Researcher: The target is a putative two-component response regulator from Caldilinea: MASPNKTVLILDADEATRDLYRRGLGQSFTVMTAATEQDAWRIIESAPIDGLVLEPESLEDEAWGFIVRLRALERYRNLPIILCSTLDARRRGAELGATAYLIKPVTPEMLNRTLHNALQAGASLTER

The starting nanobody, numbered sequentially along its chain, is: EVQLVESGGGLVQAGGSLRLSCVASGIILSRHAMAWYRQPPGNERDWVATIFSSLLFYADSVKGRFTVSRDNAKNTLYLQMNSLEPEDTATYYCWDLRNRIWGQGTLVTVSS

Folding the sequences together gives this model.
């Protein structure tokens, strides 16, 4: 195989959602899941990721701190990030350079399509 | 066109202070997460600080010494650097997280 599957990390507190996305995305991606930011950091420190899917814990400014700190790492400054939430916080996502914002409920098919598009677009970014 | 222009760098003695400015055009700066990075001579760029809405984030190496802020009326991002050390010597860049655009950089040299 000339190109291994891209690795996607799903950060979502809801176990049913993590299981749904793991099953639905597993044919297209290497899928890792985390219930908490602490577990997400453990995963990221052990292996590189190519994309992130997360639901912000709330709409308060503090809930976005994970993205800020992740983007502070050189490897992940331009990481494709898909936000999935029951609330519409697209402005906040855009401020942090999120690649896409999906309003739950989000089917695995929709997420798969969005990730595919985001990972292609992310490969074209230029850093000077 | 989005442009970020840093200024305020220079030579300063250890223990001194300096304020850097990053003037933005083509964006409304308050609607973007903005960051400062620095590139020591011969090294990669290191994250320094980020401002997002009301939140301020700092690298451990600069906490308590540096303060990021902005003046929305002037569309300008600031980095106040106090208690400077020779290890702070670097070219400092502002970065727009939303558009993924760098400024040109401003050099800070801290002499011992």
């Amino acid at each position: 195989m000339a190109s291994p599957n891209k690795t996607v990390l799903i950060l979502d507190a809801d176990e049913a959602t993590r299981d749904l996305y793991r099953r639905g995305l597993g044919q297209s991606f290497t899928v890792m899941t985390a219930a908490t930011e602490q577990d997400a950091w453990r995963i990221i420190e052990s292996a590189p990721i190519d994309g992130l899917v997360l639901e912000p814990e709330s709409l308060e400014d503090e809930a976005w701190g994970f993205i800020v700190r992740l983007r502070a790492l050189e490897r992940y400054r331009n990481l494709p990030i898909i936000l999935c939430s029951t609330l519409d916080a697209r402005r906040r996502g855009a401020e942090l350079g999120a690649t896409a914002y999906l309003i739950k409920p989000v089917t695995p098919e929709m997420l798969n399509r969005t990730l595919h598009n985001a990972l292609q677009a992310g490969a074209s970014l230029t850093e000077r | 066109e989005v442009q970020l222009v840093e200024s305020g760098g220079g030579l300063v003695q250890a223990g001194g202070s300096l304020r850097l400015s990053c003037v933005a055009s083509g964006i409304i700066l308050s609607r973007h997460a903005m960051a400062w990075y620095r590139q020591p001579p011969g090294n990669e760029r290191d994250w320094v600080a980020t401002i997002f809405s009301s939140l301020l984030f700092y690298a451990d190496s600069v906490k308590g010494r540096f303060t990021v802020s902005r003046d929305n009326a002037k569309n300008t991002l600031y980095l106040q650097m106090n208690s400077l050390e020779p290890e702070d010597t670097a070219t400092y860049y502002c970065w727009d997280l939303r558009n993924r655009i760098w400024g040109q950089g401003t050099l800070v040299t801290v002499s011992s």

Modeller: Every structure and binding outcome here is computed, and none is measured.

Researcher: In the binder, S54 in CDR2 hydrogen-bonds to target D61. R100 in CDR3 hydrogen-bonds to target N78 and the G97 backbone, touches L125 and lies near R71. Does S54R+R100V make the binder stick better?

Modeller: No, predicted binding is far worse, so the starting design remains our reference. The mutant has no reliable placement on the target. Lost hydrogen bonds at either position may be responsible.

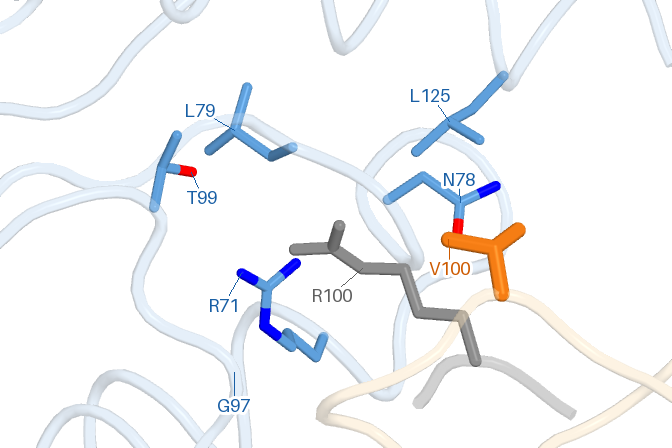
R100V near target R71, N78, G97 and L125, with the old side chain gray, the new one orange and target residues blue. Only one of the repeated predictions is pictured each time, with dashes for its possible hydrogen bonds; the text counts only contacts that most of the models share.

Researcher: Binder S53 in CDR2 hydrogen-bonds to target D61 and R92, while R98 in CDR3 rests against target A94 and E95. Does S53L+R98I show enhanced affinity?

Modeller: No, computed affinity is greatly diminished, and no clear binding mode emerges. Leucine cannot make serine's side-chain hydrogen bonds, and isoleucine lacks arginine's reach and charge; either could matter.

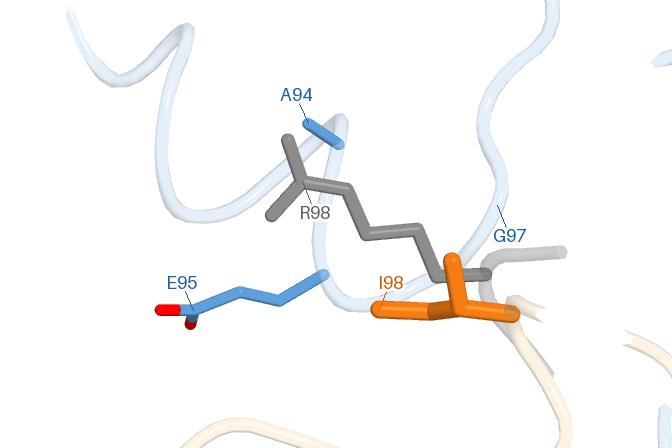
R98I beside target A94, E95 and G97.

Researcher: Binder A33 in CDR1 shares a backbone-to-backbone hydrogen bond with target E95 and touches L96. Would A33V+R98H, which again replaces the arginine against target A94 and E95, bind less well?

Modeller: Yes, much less well in the prediction, with no trustworthy pose. Branched valine might crowd the backbone pairing, though the histidine could equally be at fault.

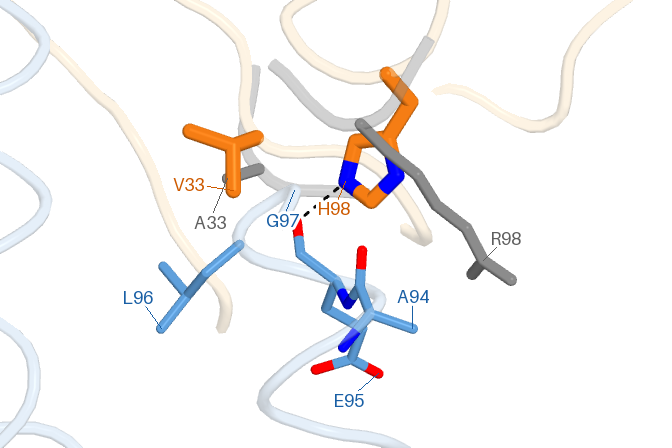
A33V+R98H with target A94, E95, L96 and G97.

Researcher: What happens to binding with A33G+L97Y? It removes the binder's methyl group against target L96 and replaces the CDR3 leucine touching target R71.

Modeller: Predicted binding improves, and this becomes the reference. G33 keeps the backbone bond, and Y97 reaches both R71 and L96 on the target. Among other shifts, binder S53 trades target D61 for E95. The ring plausibly covers more surface while glycine allows a close approach, but their contributions cannot be separated.

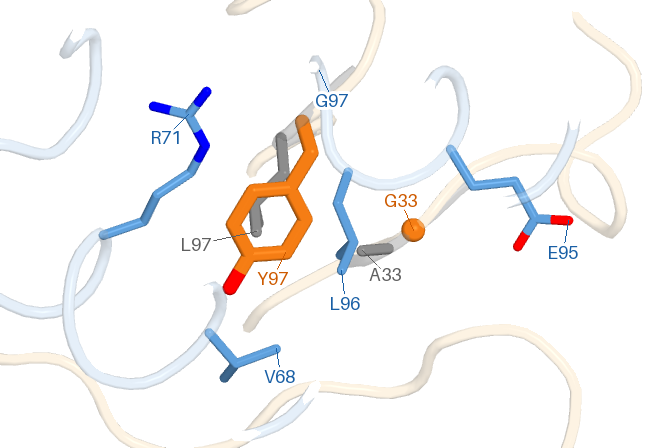
A33G+L97Y among target V68, R71, E95 and L96.

Researcher: Binder F52 in CDR2 contacts target W64, R92, E95 and L96, while S54 now has no consistent partner. Would F52A+S54D bind less well than the reference?

Modeller: No, it is expected to bind better, and both edits carry forward. A52 touches only target L96, but D54 forms a salt bridge with target R92, which binder L55 now also contacts. Removing the ring may give that charge pair room to form.

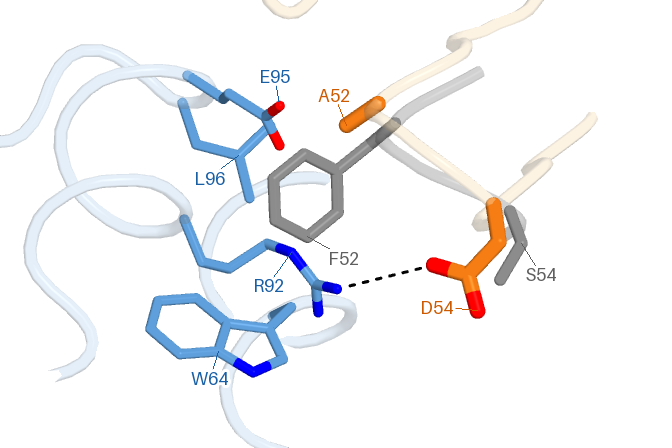
F52A+S54D with target W64, R92, E95 and L96.

Researcher: D54L+R98E replaces the binder's aspartate paired with target R92 and its arginine against target A94. Does it make the binder stick better?

Modeller: No, it makes modelled binding far worse and leaves the pose uncertain. Leucine cannot form the salt bridge, and glutamate may be repelled by nearby target E95.

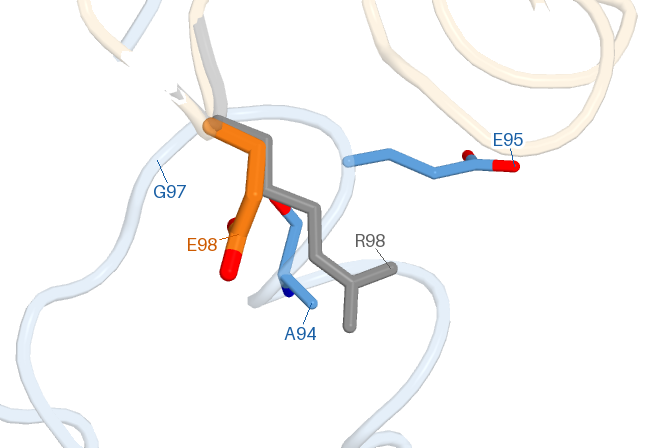
R98E laid onto the earlier design's pose, beside target A94, E95 and G97.

Researcher: Next to the D54 salt bridge, binder L55 lies against target W64 and R92. Does D54K+L55W show enhanced affinity over the reference?

Modeller: No, predicted affinity falls sharply. K54 finds no stable partner, and W55 keeps target R92 but loses W64. Putting a positive charge near R92 is a likely cost, and tryptophan's bulk may add to it.

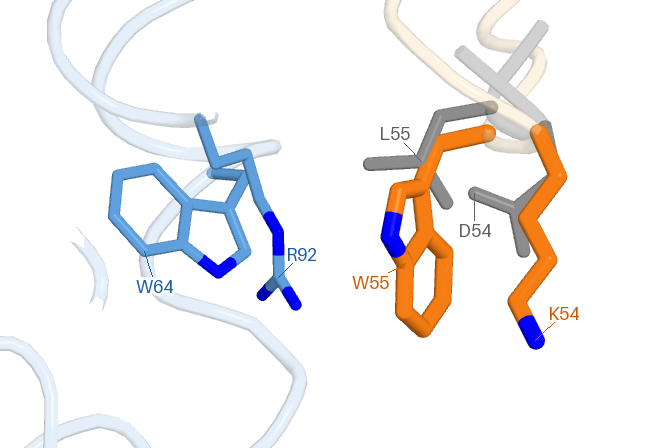
D54K+L55W beside target W64 and R92.

Researcher: Binder H32 in CDR1 only grazes target E95. R100 still sits near target R71, touches N78 and hydrogen-bonds to the G97 backbone. Would H32Y+R100L bind less well?

Modeller: Yes, far less well by prediction. Y32 also just grazes E95, while L100 keeps the N78 contact without the hydrogen bond. Leucine may suit this polar spot poorly, even though it removes a like-charge pairing, but the tyrosine could contribute too.

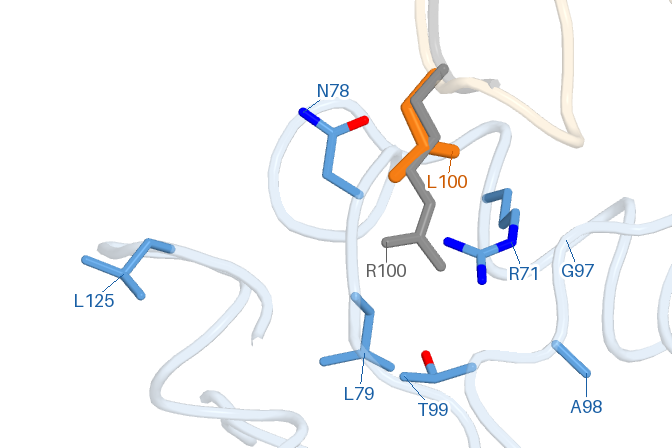
R100L near target R71, N78 and G97.

Researcher: What happens with N99T+R100K? Binder N99 in CDR3 has no lasting target contact, and R100 is that same arginine by target R71, N78 and G97.

Modeller: Computed binding improves, making this the reference. T99 has no steady partner either, and K100 stays against N78 and near R71, without the G97 bond, so that bond appears dispensable. Binder Y37 gains a hydrogen bond to target R77, and binder W95 meets target R71. The benefit may come from this adjustment of neighbouring contacts.

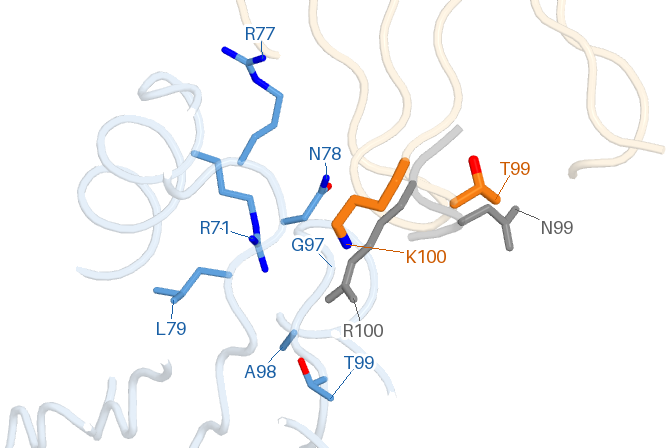
N99T+R100K with target R71, R77, N78 and G97.

Researcher: Binder R31 in CDR1 brushes target E95, and F57 in CDR2 covers target W64, G65 and V68. Does R31K+F57M make the binder stick better?

Modeller: No, predicted binding stays roughly where it was, so the reference stands. K31 still brushes E95, and M57 retains G65 and V68 but not W64. Binder L55 also loses target R92. Keeping the charge at one position and the hydrophobic character at the other seems sufficient.

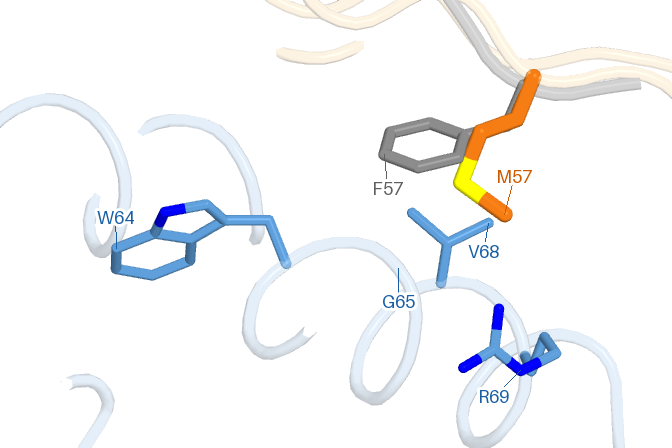
F57M against target W64, G65, V68 and R69.

Researcher: R31E+Y97R changes that lightly engaged binder arginine and the tyrosine lying on target R71 and L96. Is affinity enhanced?

Modeller: No, it is predicted to drop steeply, with no dependable pose. Arginine at 97 would face the positive R71, and glutamate at 31 would approach target E95, so repulsion is plausible at both.

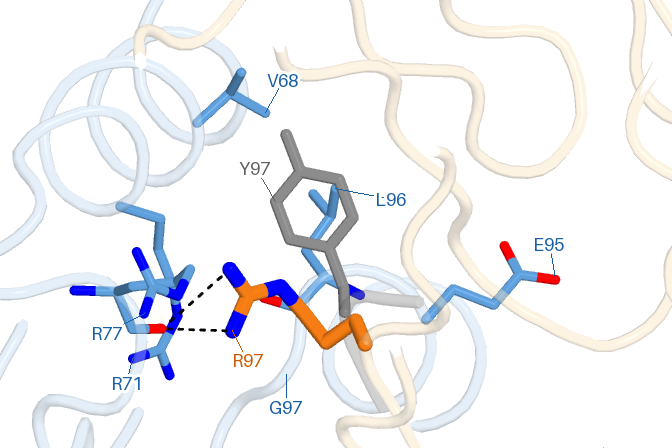
Y97R among target V68, R71, R77 and L96.

Researcher: Would D54R+L55I bind less well than the reference, where binder D54 pairs with target R92 and L55 touches target W64 and R92?

Modeller: Yes, less well in the model. R54 has no regular partner, and I55 only skims W64. This again suggests that R92 favors an opposite charge, although reduced packing may share the blame.

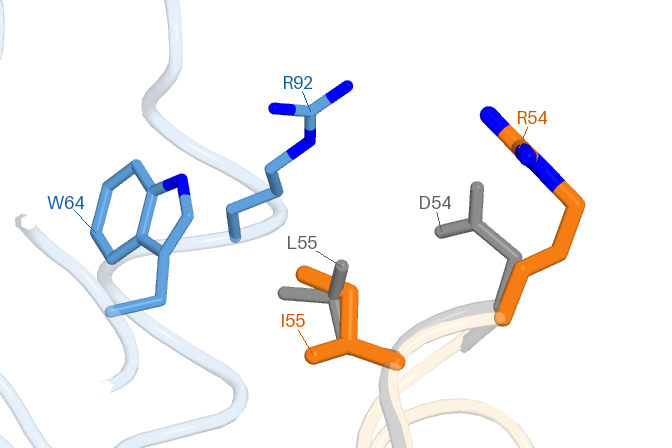
D54R+L55I beside target W64 and R92.

Researcher: What happens with L55I+Y97V? The binder's leucine spans target W64 and R92, and its tyrosine spans target R71 and L96.

Modeller: Predicted binding gets weaker. I55 keeps only R92 and V97 only L96, and binder Y37 loses its hydrogen bond to target R77. Valine is probably too short to reach R71, though its effect is not isolated.

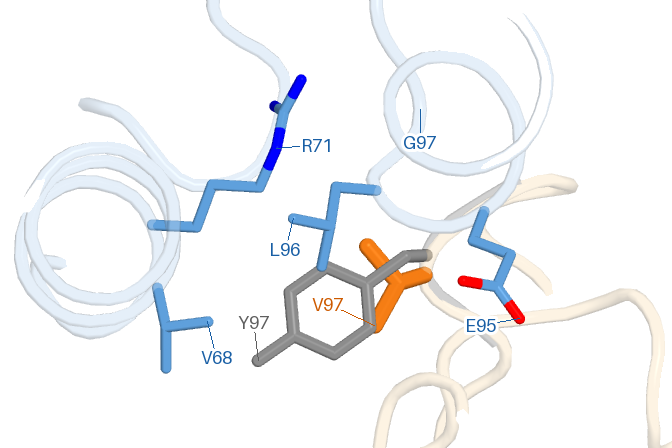
Y97V with target V68, R71 and L96.

Researcher: Does D54Y+Y97V make the binder stick better? It replaces the salt-bridge partner of target R92 along with that ring on R71 and L96.

Modeller: No, computed binding is worse. Y54 makes no persistent contact, and V97 again reaches only L96. Hydrogen bonds from binder Y37 to target R77 and from binder S53 to target E95 also disappear. Losses in both loops probably contribute.

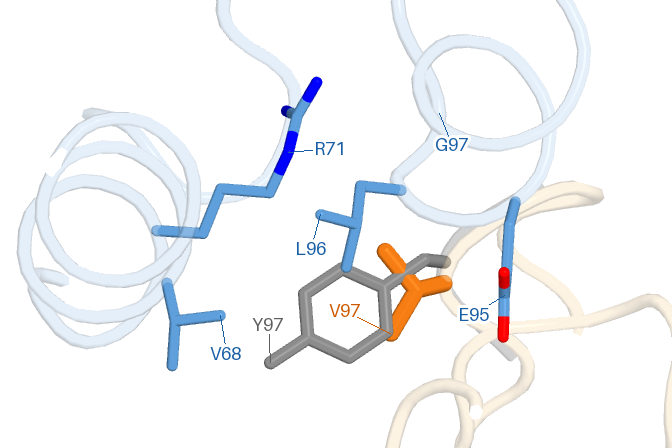
Y97V near target R71, E95, L96 and G97.

Researcher: Binder A52 touches target L96, as does Y97, which also lies on target R71. Does A52N+Y97F show enhanced affinity?

Modeller: No, modelled affinity is greatly diminished. Both new residues keep those contacts, so the local packing does not explain it. Elsewhere, target R92 loses binder D54 and L55, and target R77 loses its hydrogen bond with binder Y37. Asparagine may disturb CDR2, or the tyrosine hydroxyl may matter.

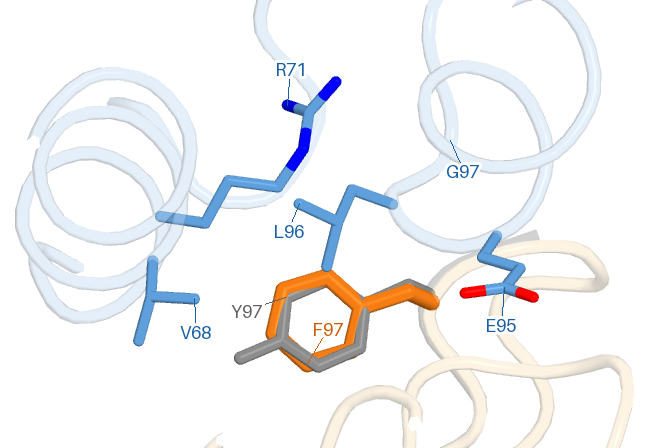
Y97F among target V68, R71, E95 and L96.

Researcher: Would D54E+R98H bind less well? In the reference, binder D54 pairs with target R92 and R98 rests on target A94.

Modeller: Yes, it is expected to bind far less well. E54 holds no steady contact despite its charge, H98 scarcely reaches target A94 and G97, and binder W95 loses target R71. The salt bridge may need aspartate's shorter length, though the histidine could also account for the drop.

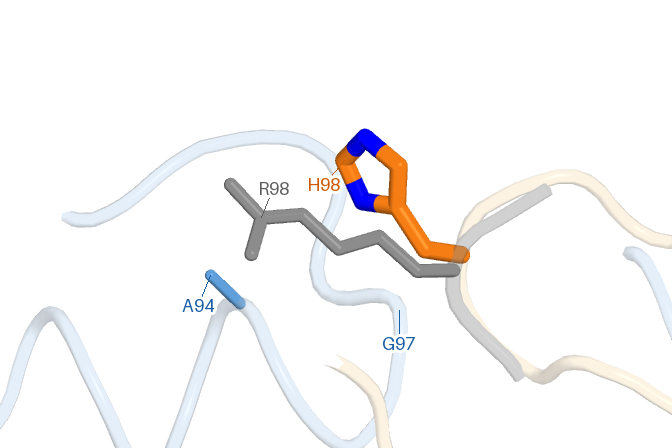
R98H beside target A94 and G97.

Researcher: Which design comes out best overall?

Modeller: The one carrying A33G+F52A+S54D+L97Y+N99T+R100K, which has a confidently modelled interface and is predicted to bind far better than the start: EVQLVESGGGLVQAGGSLRLSCVASGIILSRHGMAWYRQPPGNERDWVATIASDLLFYADSVKGRFTVSRDNAKNTLYLQMNSLEPEDTATYYCWDYRTKIWGQGTLVTVSS

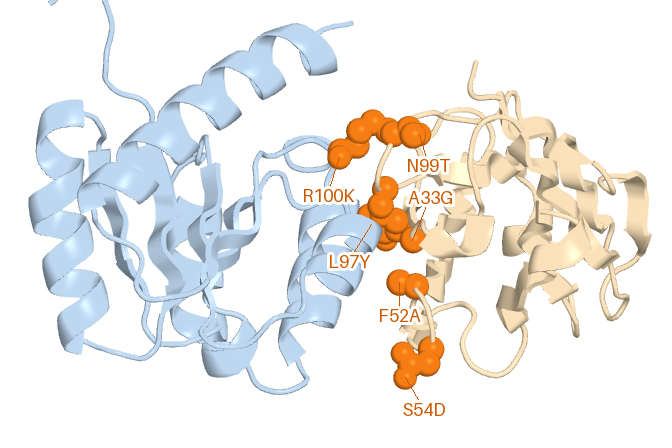
The whole final complex, with the target pale blue, the binder pale orange and side chains that differ from the start as orange spheres.

Researcher: What does this target want from a binder?

Modeller: Every mutant pairs two edits, so preferences at single positions are inferences. In CDR2, the predictions favor a small alanine at 52 against target L96, serine at 53 bonding to target E95, and aspartate at 54 facing target R92. Leucine at 55 and a hydrophobic side chain at 57, phenylalanine or methionine, cover the target helix around W64, G65 and V68. In CDR1, they favor glycine at 33, its backbone paired with target E95.

In CDR3, they favor tyrosine at 97 across target R71 and L96, arginine at 98 on target A94, and a long, positive side chain such as lysine at 100 by target N78. Binder Y37, W47, T50, W95 and W102 complete the interface around target V68, R71, A72 and R77, though no edit tests them.

The predictions disfavor mutants that replace binder D54, even with glutamate, or give up R98. The same goes for those with valine or leucine at 100, and those that swap Y97 for valine, arginine or even phenylalanine.